Q: The target is a carrier domain-containing protein from an unclassified Azospirillum.

Target sequence: MAVIRQVEAAIRTALFDPDILVDEQTTAADVDGWDSLSHVRIILEIEKRLGISIDGSEASYVKTVGELVDLIGRILSRSGKVIQR

Starting nanobody, numbered sequentially like the target: QVQLVESGGGLVQAGDSLRVSCAGSGFIFEDFLMGWFRQAPGKEREFVASILDERYTDYADSVRGRFTISRDNAESMMYLQMNSLKPEDTAVYYCAARDLLDVENPTRGQFGYWGQGTQVTVSS

A: All structures and binding effects here are computational predictions, with no experimental measurement behind them.

Q: What happens with T57→I in the nanobody's CDR2 and T107→S in CDR3?

A: The variant ranks far lower. T57 only grazes target S77, and T107 has no steady partner, yet the substituted nanobody cannot be placed reliably on the target. Those sparse contacts do not explain the loss.

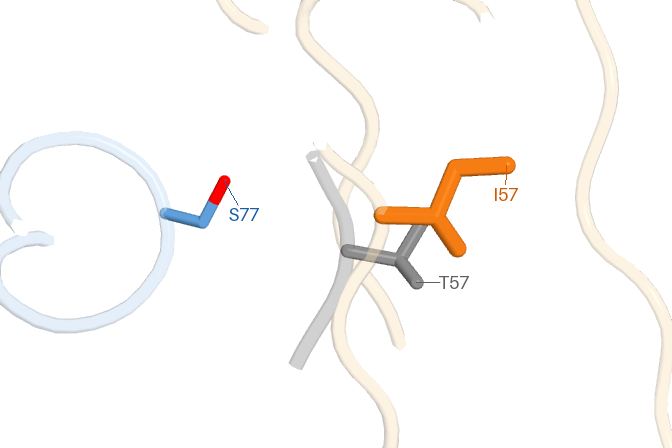
T57→I near target S77, with the old side chain gray, the new one orange and target residues blue. Only one of the repeated predictions is pictured each time, with dashes for its possible hydrogen bonds; only those that persist from model to model count as bonds in the text.

Q: And T57→I by itself?

A: Predicted binding is again much weaker, with an uncertain pose, so this substitution suffices for the drop. Isoleucine replaces threonine's hydroxyl with hydrocarbon, which might disturb CDR2 in this background. The starting sequence remains the working design.

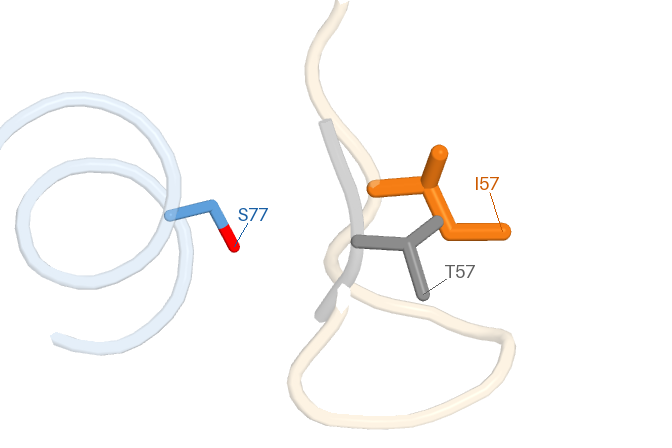
T57→I beside target S77.

Q: How does L100→W in CDR3 fare?

A: It ranks lower. L100 rests against target M1, while the tryptophan variant has no dependable pose. The broad indole ring may be too large for the space leucine fills.

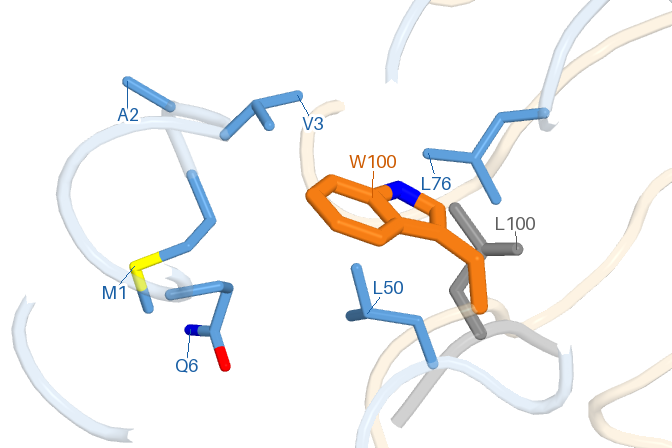
L100→W with target M1, A2, V3, Q6, L50 and L76.

Q: What about Y56→I in CDR2?

A: That is computed to be strongly unfavorable. Y56 hydrogen bonds to target D70 and lies against D70 and G73 on a helix. Isoleucine offers neither a hydroxyl nor a flat ring, which could matter here, though the variant's placement is too uncertain to tell.

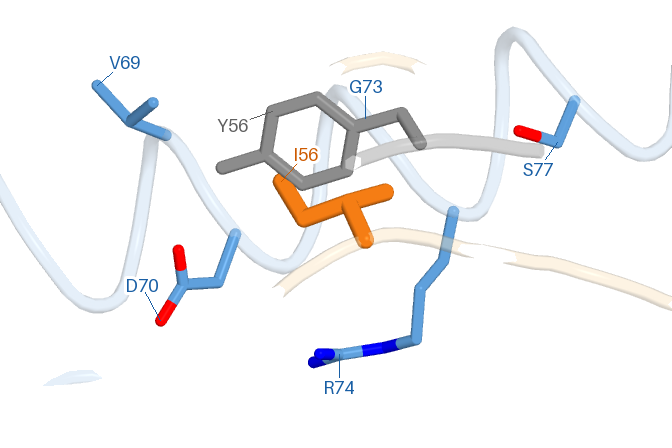
Y56→I with target V69, D70, G73, R74 and S77.

Q: Suppose CDR3 takes P106→A and T107→S together?

A: The pair is predicted to strengthen binding, and this becomes the working design. Neither position holds a steady contact before or after, so the effect is probably indirect, perhaps through a less constrained loop. Neither substitution can be credited alone.

Elsewhere, binder D31 gains contact with target A2 and a salt bridge to target R5, and binder Y59 forms a backbone hydrogen bond to target K81. Binder E30, L52 and R98 give up their links to target M1, L76 and G51, respectively.

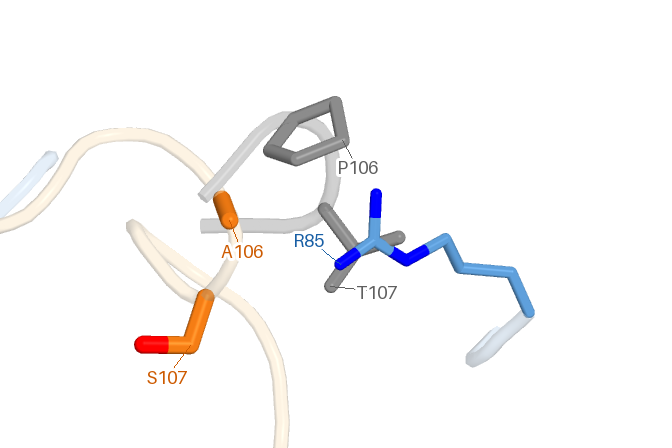
P106→A and T107→S with target R85.

Q: What do R98→K and L101→Y do in CDR3?

A: They are predicted to destabilize the complex severely. In the working design, R98 hydrogen bonds to the backbone of target L50, and L101 sits against target A2 and Q6. Lysine keeps the charge but has less reach, while tyrosine adds rigid bulk. With no trustworthy pose, either could be responsible.

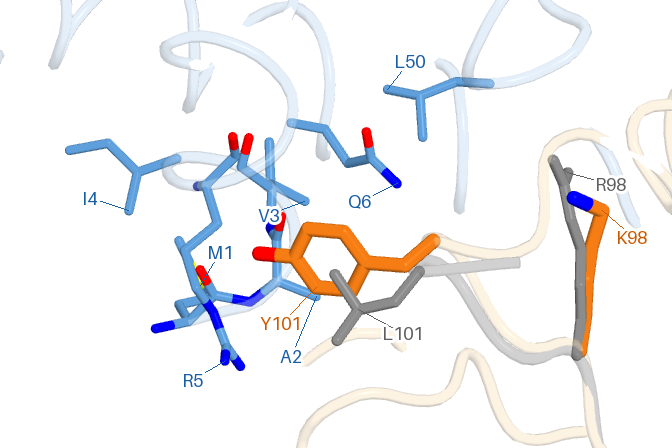
R98→K and L101→Y, laid onto the earlier design's pose, with target M1 through Q6 and L50.

Q: How about D58→N in CDR2?

A: It ranks far lower. D58 lies against target R78 and forms a salt bridge with target K81. Asparagine is nearly the same size but neutral, and the variant finds no clear position. The negative charge probably matters beside this basic patch.

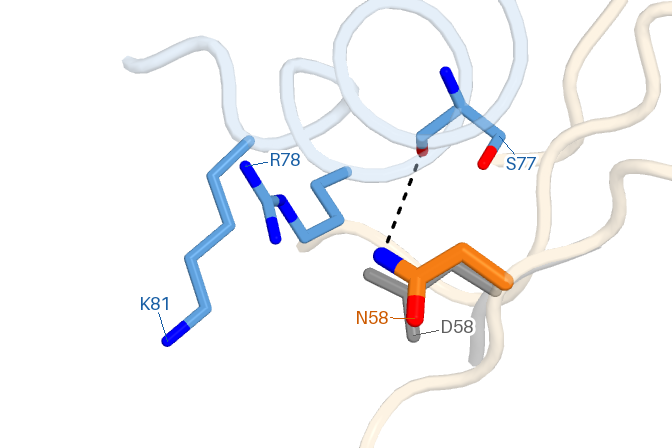
D58→N with target S77, R78 and K81.

Q: What comes of R55→H in CDR2 with F111→M in CDR3?

A: Predicted binding is much weaker. R55 forms a salt bridge with target D70, while F111 covers target G80 and Q84 and makes a backbone hydrogen bond to Q84. Histidine is shorter and mostly neutral, and methionine lacks the aromatic face. The resulting pose is unreliable, and the two effects cannot be separated.

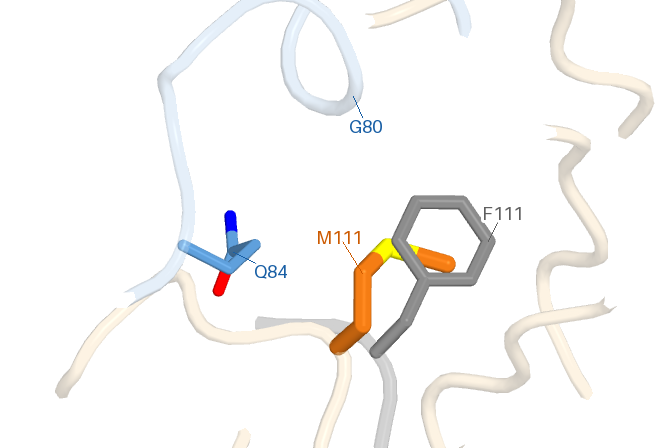
F111→M with target G80 and Q84.

Q: And L101→M in CDR3?

A: This variant ranks higher and takes over as the working design. Methionine touches target A2 and Q6, just as leucine does. Its flexible, unbranched chain may fit that helix surface better, although the contacts alone do not show why. The gain comes despite the loss of the salt bridge between binder R55 and target D70.

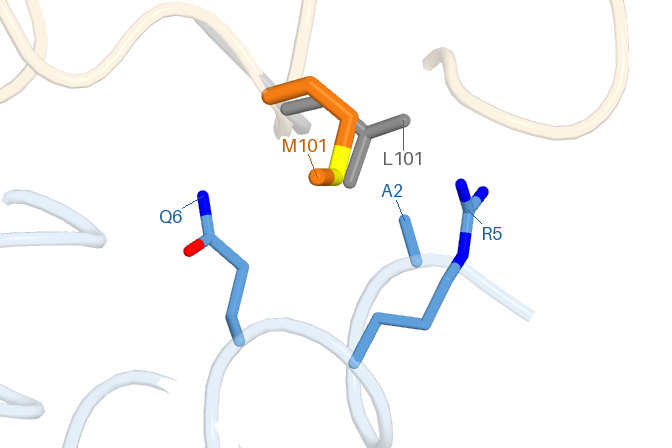
L101→M with target A2, R5 and Q6.

Q: What is the effect of L33→Y in CDR1 plus F111→L in CDR3?

A: Together they are computed to be highly unfavorable. L33 makes a hydrophobic contact with target L76, and F111 leans on target Q84. Tyrosine might crowd the first site, or leucine might underfill the second. The variant cannot be positioned well enough to decide.

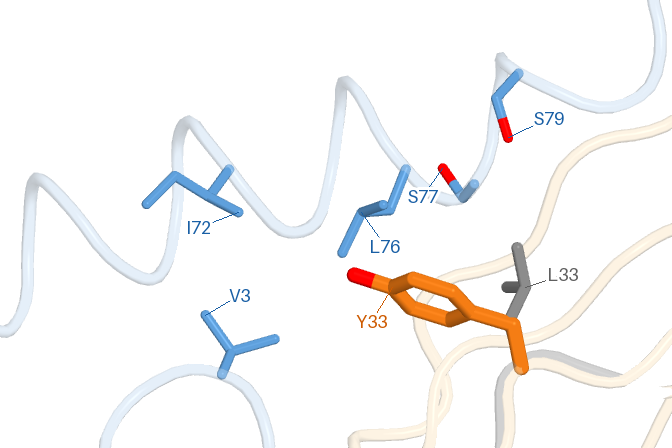
L33→Y, laid onto the earlier design's pose, with target V3, I72, L76, S77 and S79.

Q: How does T57→I behave in the current working design?

A: It ranks about the same, so the working design stays. Isoleucine brushes target S77 as threonine does, and binder A106 gains a hydrogen bond with target G51, backbone to backbone. The heavy penalty seen in the starting sequence is absent, so this substitution's effect evidently depends on the rest of the nanobody.

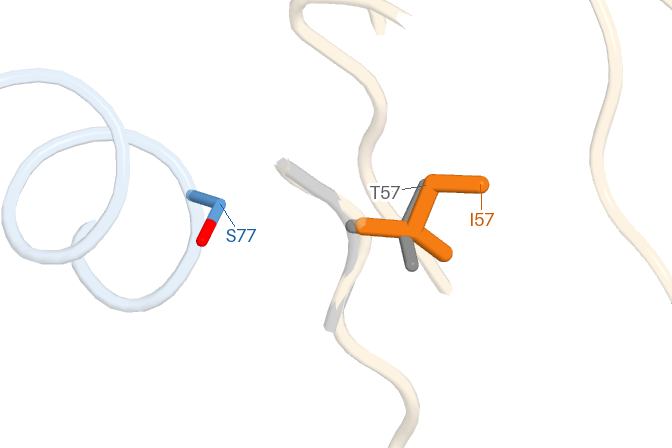
T57→I next to target S77.

Q: And T57→I combined with R108→E in CDR3?

A: The combination is predicted to stabilize the complex, and both substitutions enter the working design. R108 has no steady contact at this stage, whereas E108 meets target G51 and hydrogen bonds to target S53, whose hydroxyl suits a carboxylate. I57 still only skims target S77. Binder G109 gains a backbone hydrogen bond to target Q84, and binder F111 shifts its packing from target Q84 to G80.

Since T57→I alone is neutral in this background, R108→E is the likely driver, though the two may cooperate.

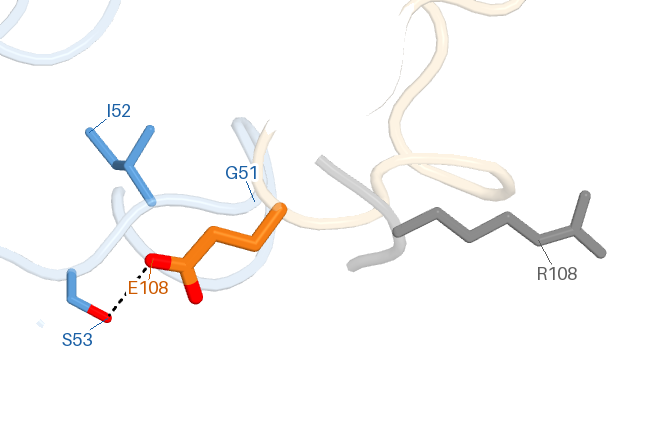
R108→E with target G51, I52 and S53, the old binder laid onto the new pose.

Q: What about L100→Y and F111→I in CDR3?

A: The variant ranks far lower. L100 now nestles against target A2 and L76, with a backbone hydrogen bond to target Q6. F111 lies over target G80, with a backbone hydrogen bond to Q84. No reliable pose emerges after the substitutions. Tyrosine may be too bulky, as tryptophan may be, or isoleucine may cover the glycine poorly.

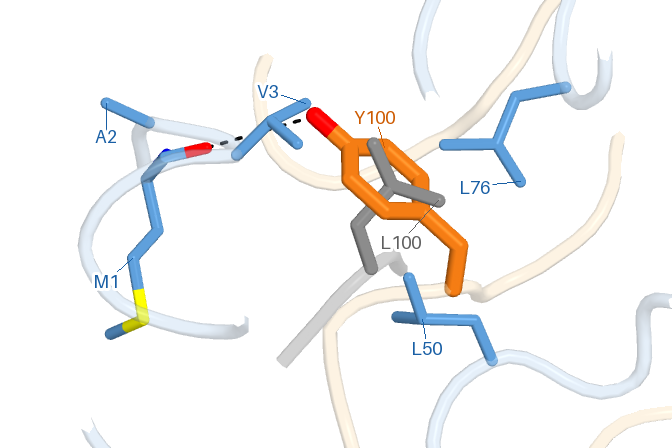
L100→Y with target M1, A2, V3, L50 and L76.

Q: What if I57→T in CDR2 comes with Q110→E in CDR3?

A: That is predicted to weaken binding greatly. Q110 hydrogen bonds to the backbone of target I83 and R85 and rests against R85, but E110 keeps no steady contact. Binder G109 and F111 also lose their hold on the target's tail. Binder D61 gains a salt bridge to target K81, and binder E108 a backbone hydrogen bond to target G51, without making up the difference.

Glutamate cannot donate hydrogen bonds to backbone carbonyls as glutamine can, a plausible cause. Position 57 keeps its faint contact with target S77, but the reversion may still contribute.

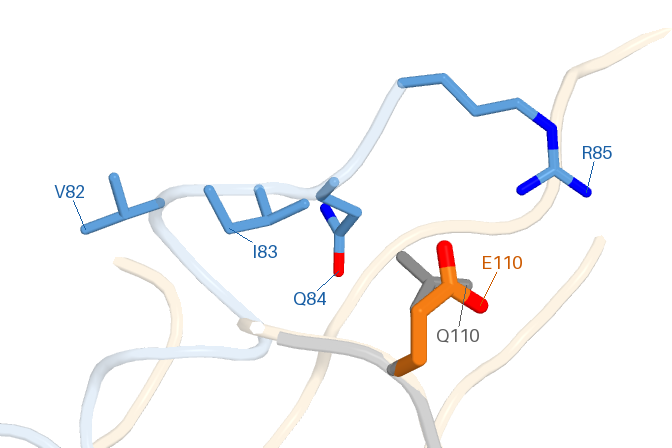
Q110→E with target V82, I83, Q84 and R85.

Q: How do L52→Y in CDR2 and G109→D in CDR3 turn out?

A: Predicted binding is far weaker. L52 only lightly touches target V3, G73 and L76, while G109 makes its backbone hydrogen bond to target Q84. Tyrosine may not fit, or aspartate may disrupt a loop shape that glycine allows. The variant's pose is too doubtful to distinguish these.

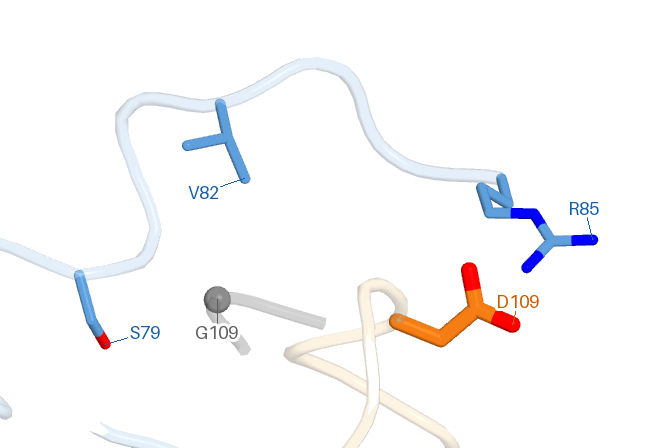
G109→D, laid onto the earlier design's pose, with target S79, V82 and R85.

Q: And D53→K with D58→Y, both in CDR2?

A: They are computed to be very unfavorable. K53 sits more firmly against target M1 than D53 does. Y58 lies along target S77, R78 and K81, but cannot keep the salt bridge to K81. Binder L52 gains contact with target L76, while binder D31 loses target A2 and binder Y59 loses its hydrogen bond to target K81.

As with D58→N, added or retained bulk seems a poor replacement for the charge, although D53→K may share the blame.

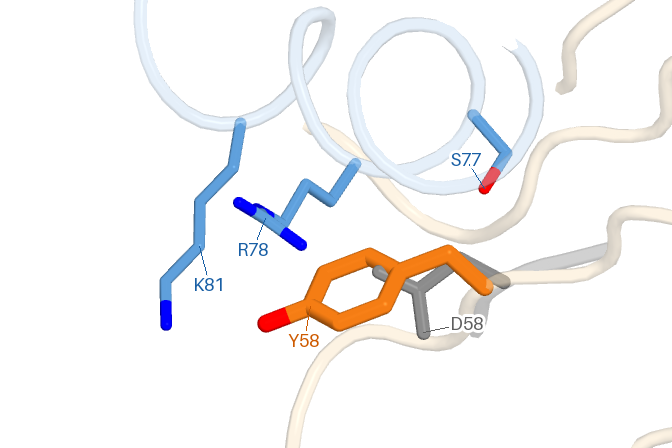
D58→Y with target S77, R78 and K81.

Q: What follows from R98→F and V103→I in CDR3?

A: The variant ranks much lower. R98 hydrogen bonds to the backbone of target L50, which phenylalanine's side chain cannot do. V103 rests on target R49, where isoleucine adds a little bulk. Losing arginine seems the more drastic change, but it is not isolated, and the complex has no well-defined pose.

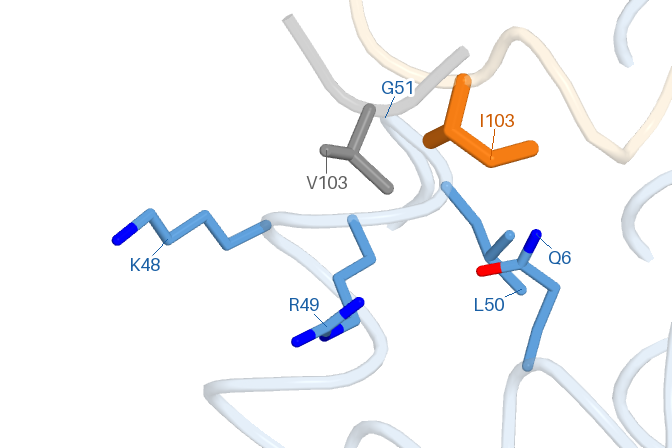
V103→I with target Q6, K48, R49, L50 and G51.

Q: What about Y56→T and I57→Y in CDR2?

A: Predicted binding is essentially unchanged, and the working design is kept. Y56 hydrogen bonds to target D70 and spans D70, G73 and R74, whereas T56 retains only G73. Y57 grazes target S77 as isoleucine does, and binder L52 gains contact with target G73.

So tyrosine at 56 is not indispensable, despite the Y56→I result. Threonine's polarity, the neighboring substitution or the changed background could explain the difference.

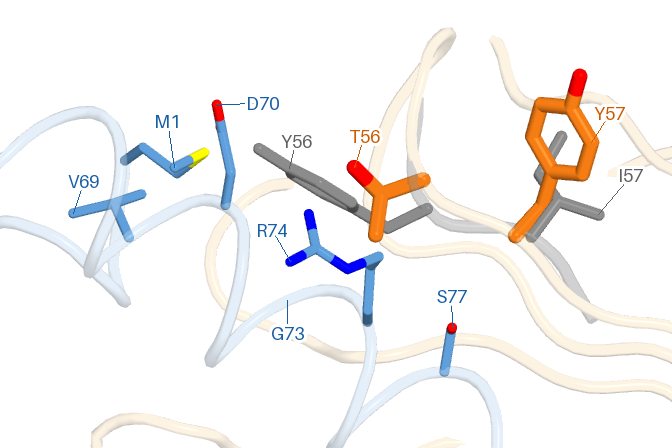
Y56→T and I57→Y with target M1, V69, D70, G73, R74 and S77.

Q: Which design is best overall?

A: The working design carrying T57→I, L101→M, P106→A, T107→S and R108→E. It ranks far higher than the start, and its interface is predicted with confidence.

Final sequence: QVQLVESGGGLVQAGDSLRVSCAGSGFIFEDFLMGWFRQAPGKEREFVASILDERYIDYADSVRGRFTISRDNAESMMYLQMNSLKPEDTAVYYCAARDLMDVENASEGQFGYWGQGTQVTVSS

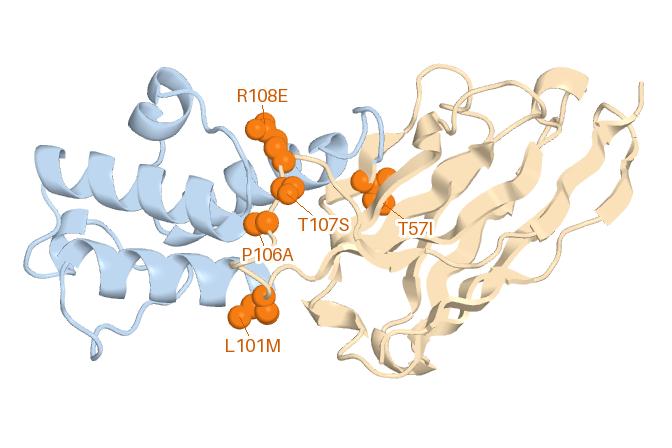
The final complex, with the target pale blue, the binder pale orange and side chains that differ from the start as orange spheres.

Q: What does this target want from a binder?

A: The predictions favor an acid at binder position 58, facing target R78 and K81. They also favor aliphatic side chains around the target's N-terminal helix and L76: leucine at binder 33 and 100, and methionine at 101. Binder D31 pairs with target R5. Binder R55 and Y56 engage target D70, though either contact can be lost without a predicted penalty in some variants.

Along the target's L50 to S53 stretch, the favored binder residues are polar, with R98 bonding to the backbone and E108 to the serine. The target's tail, from G80 to R85, is held by binder G109, Q110 and F111, supported by framework F37, R45, F47 and W114. That suggests keeping a flexible glycine, a hydrogen bond donor and an aromatic ring there. Alanine and serine at binder 106 and 107 are favored as a pair, while the preference at 57 depends on context.

The predictions argue most directly against neutralizing binder D58 or putting a large ring at 100. Replacing binder L33, R98, G109, Q110 or F111 also looks risky, although that evidence comes only from paired substitutions.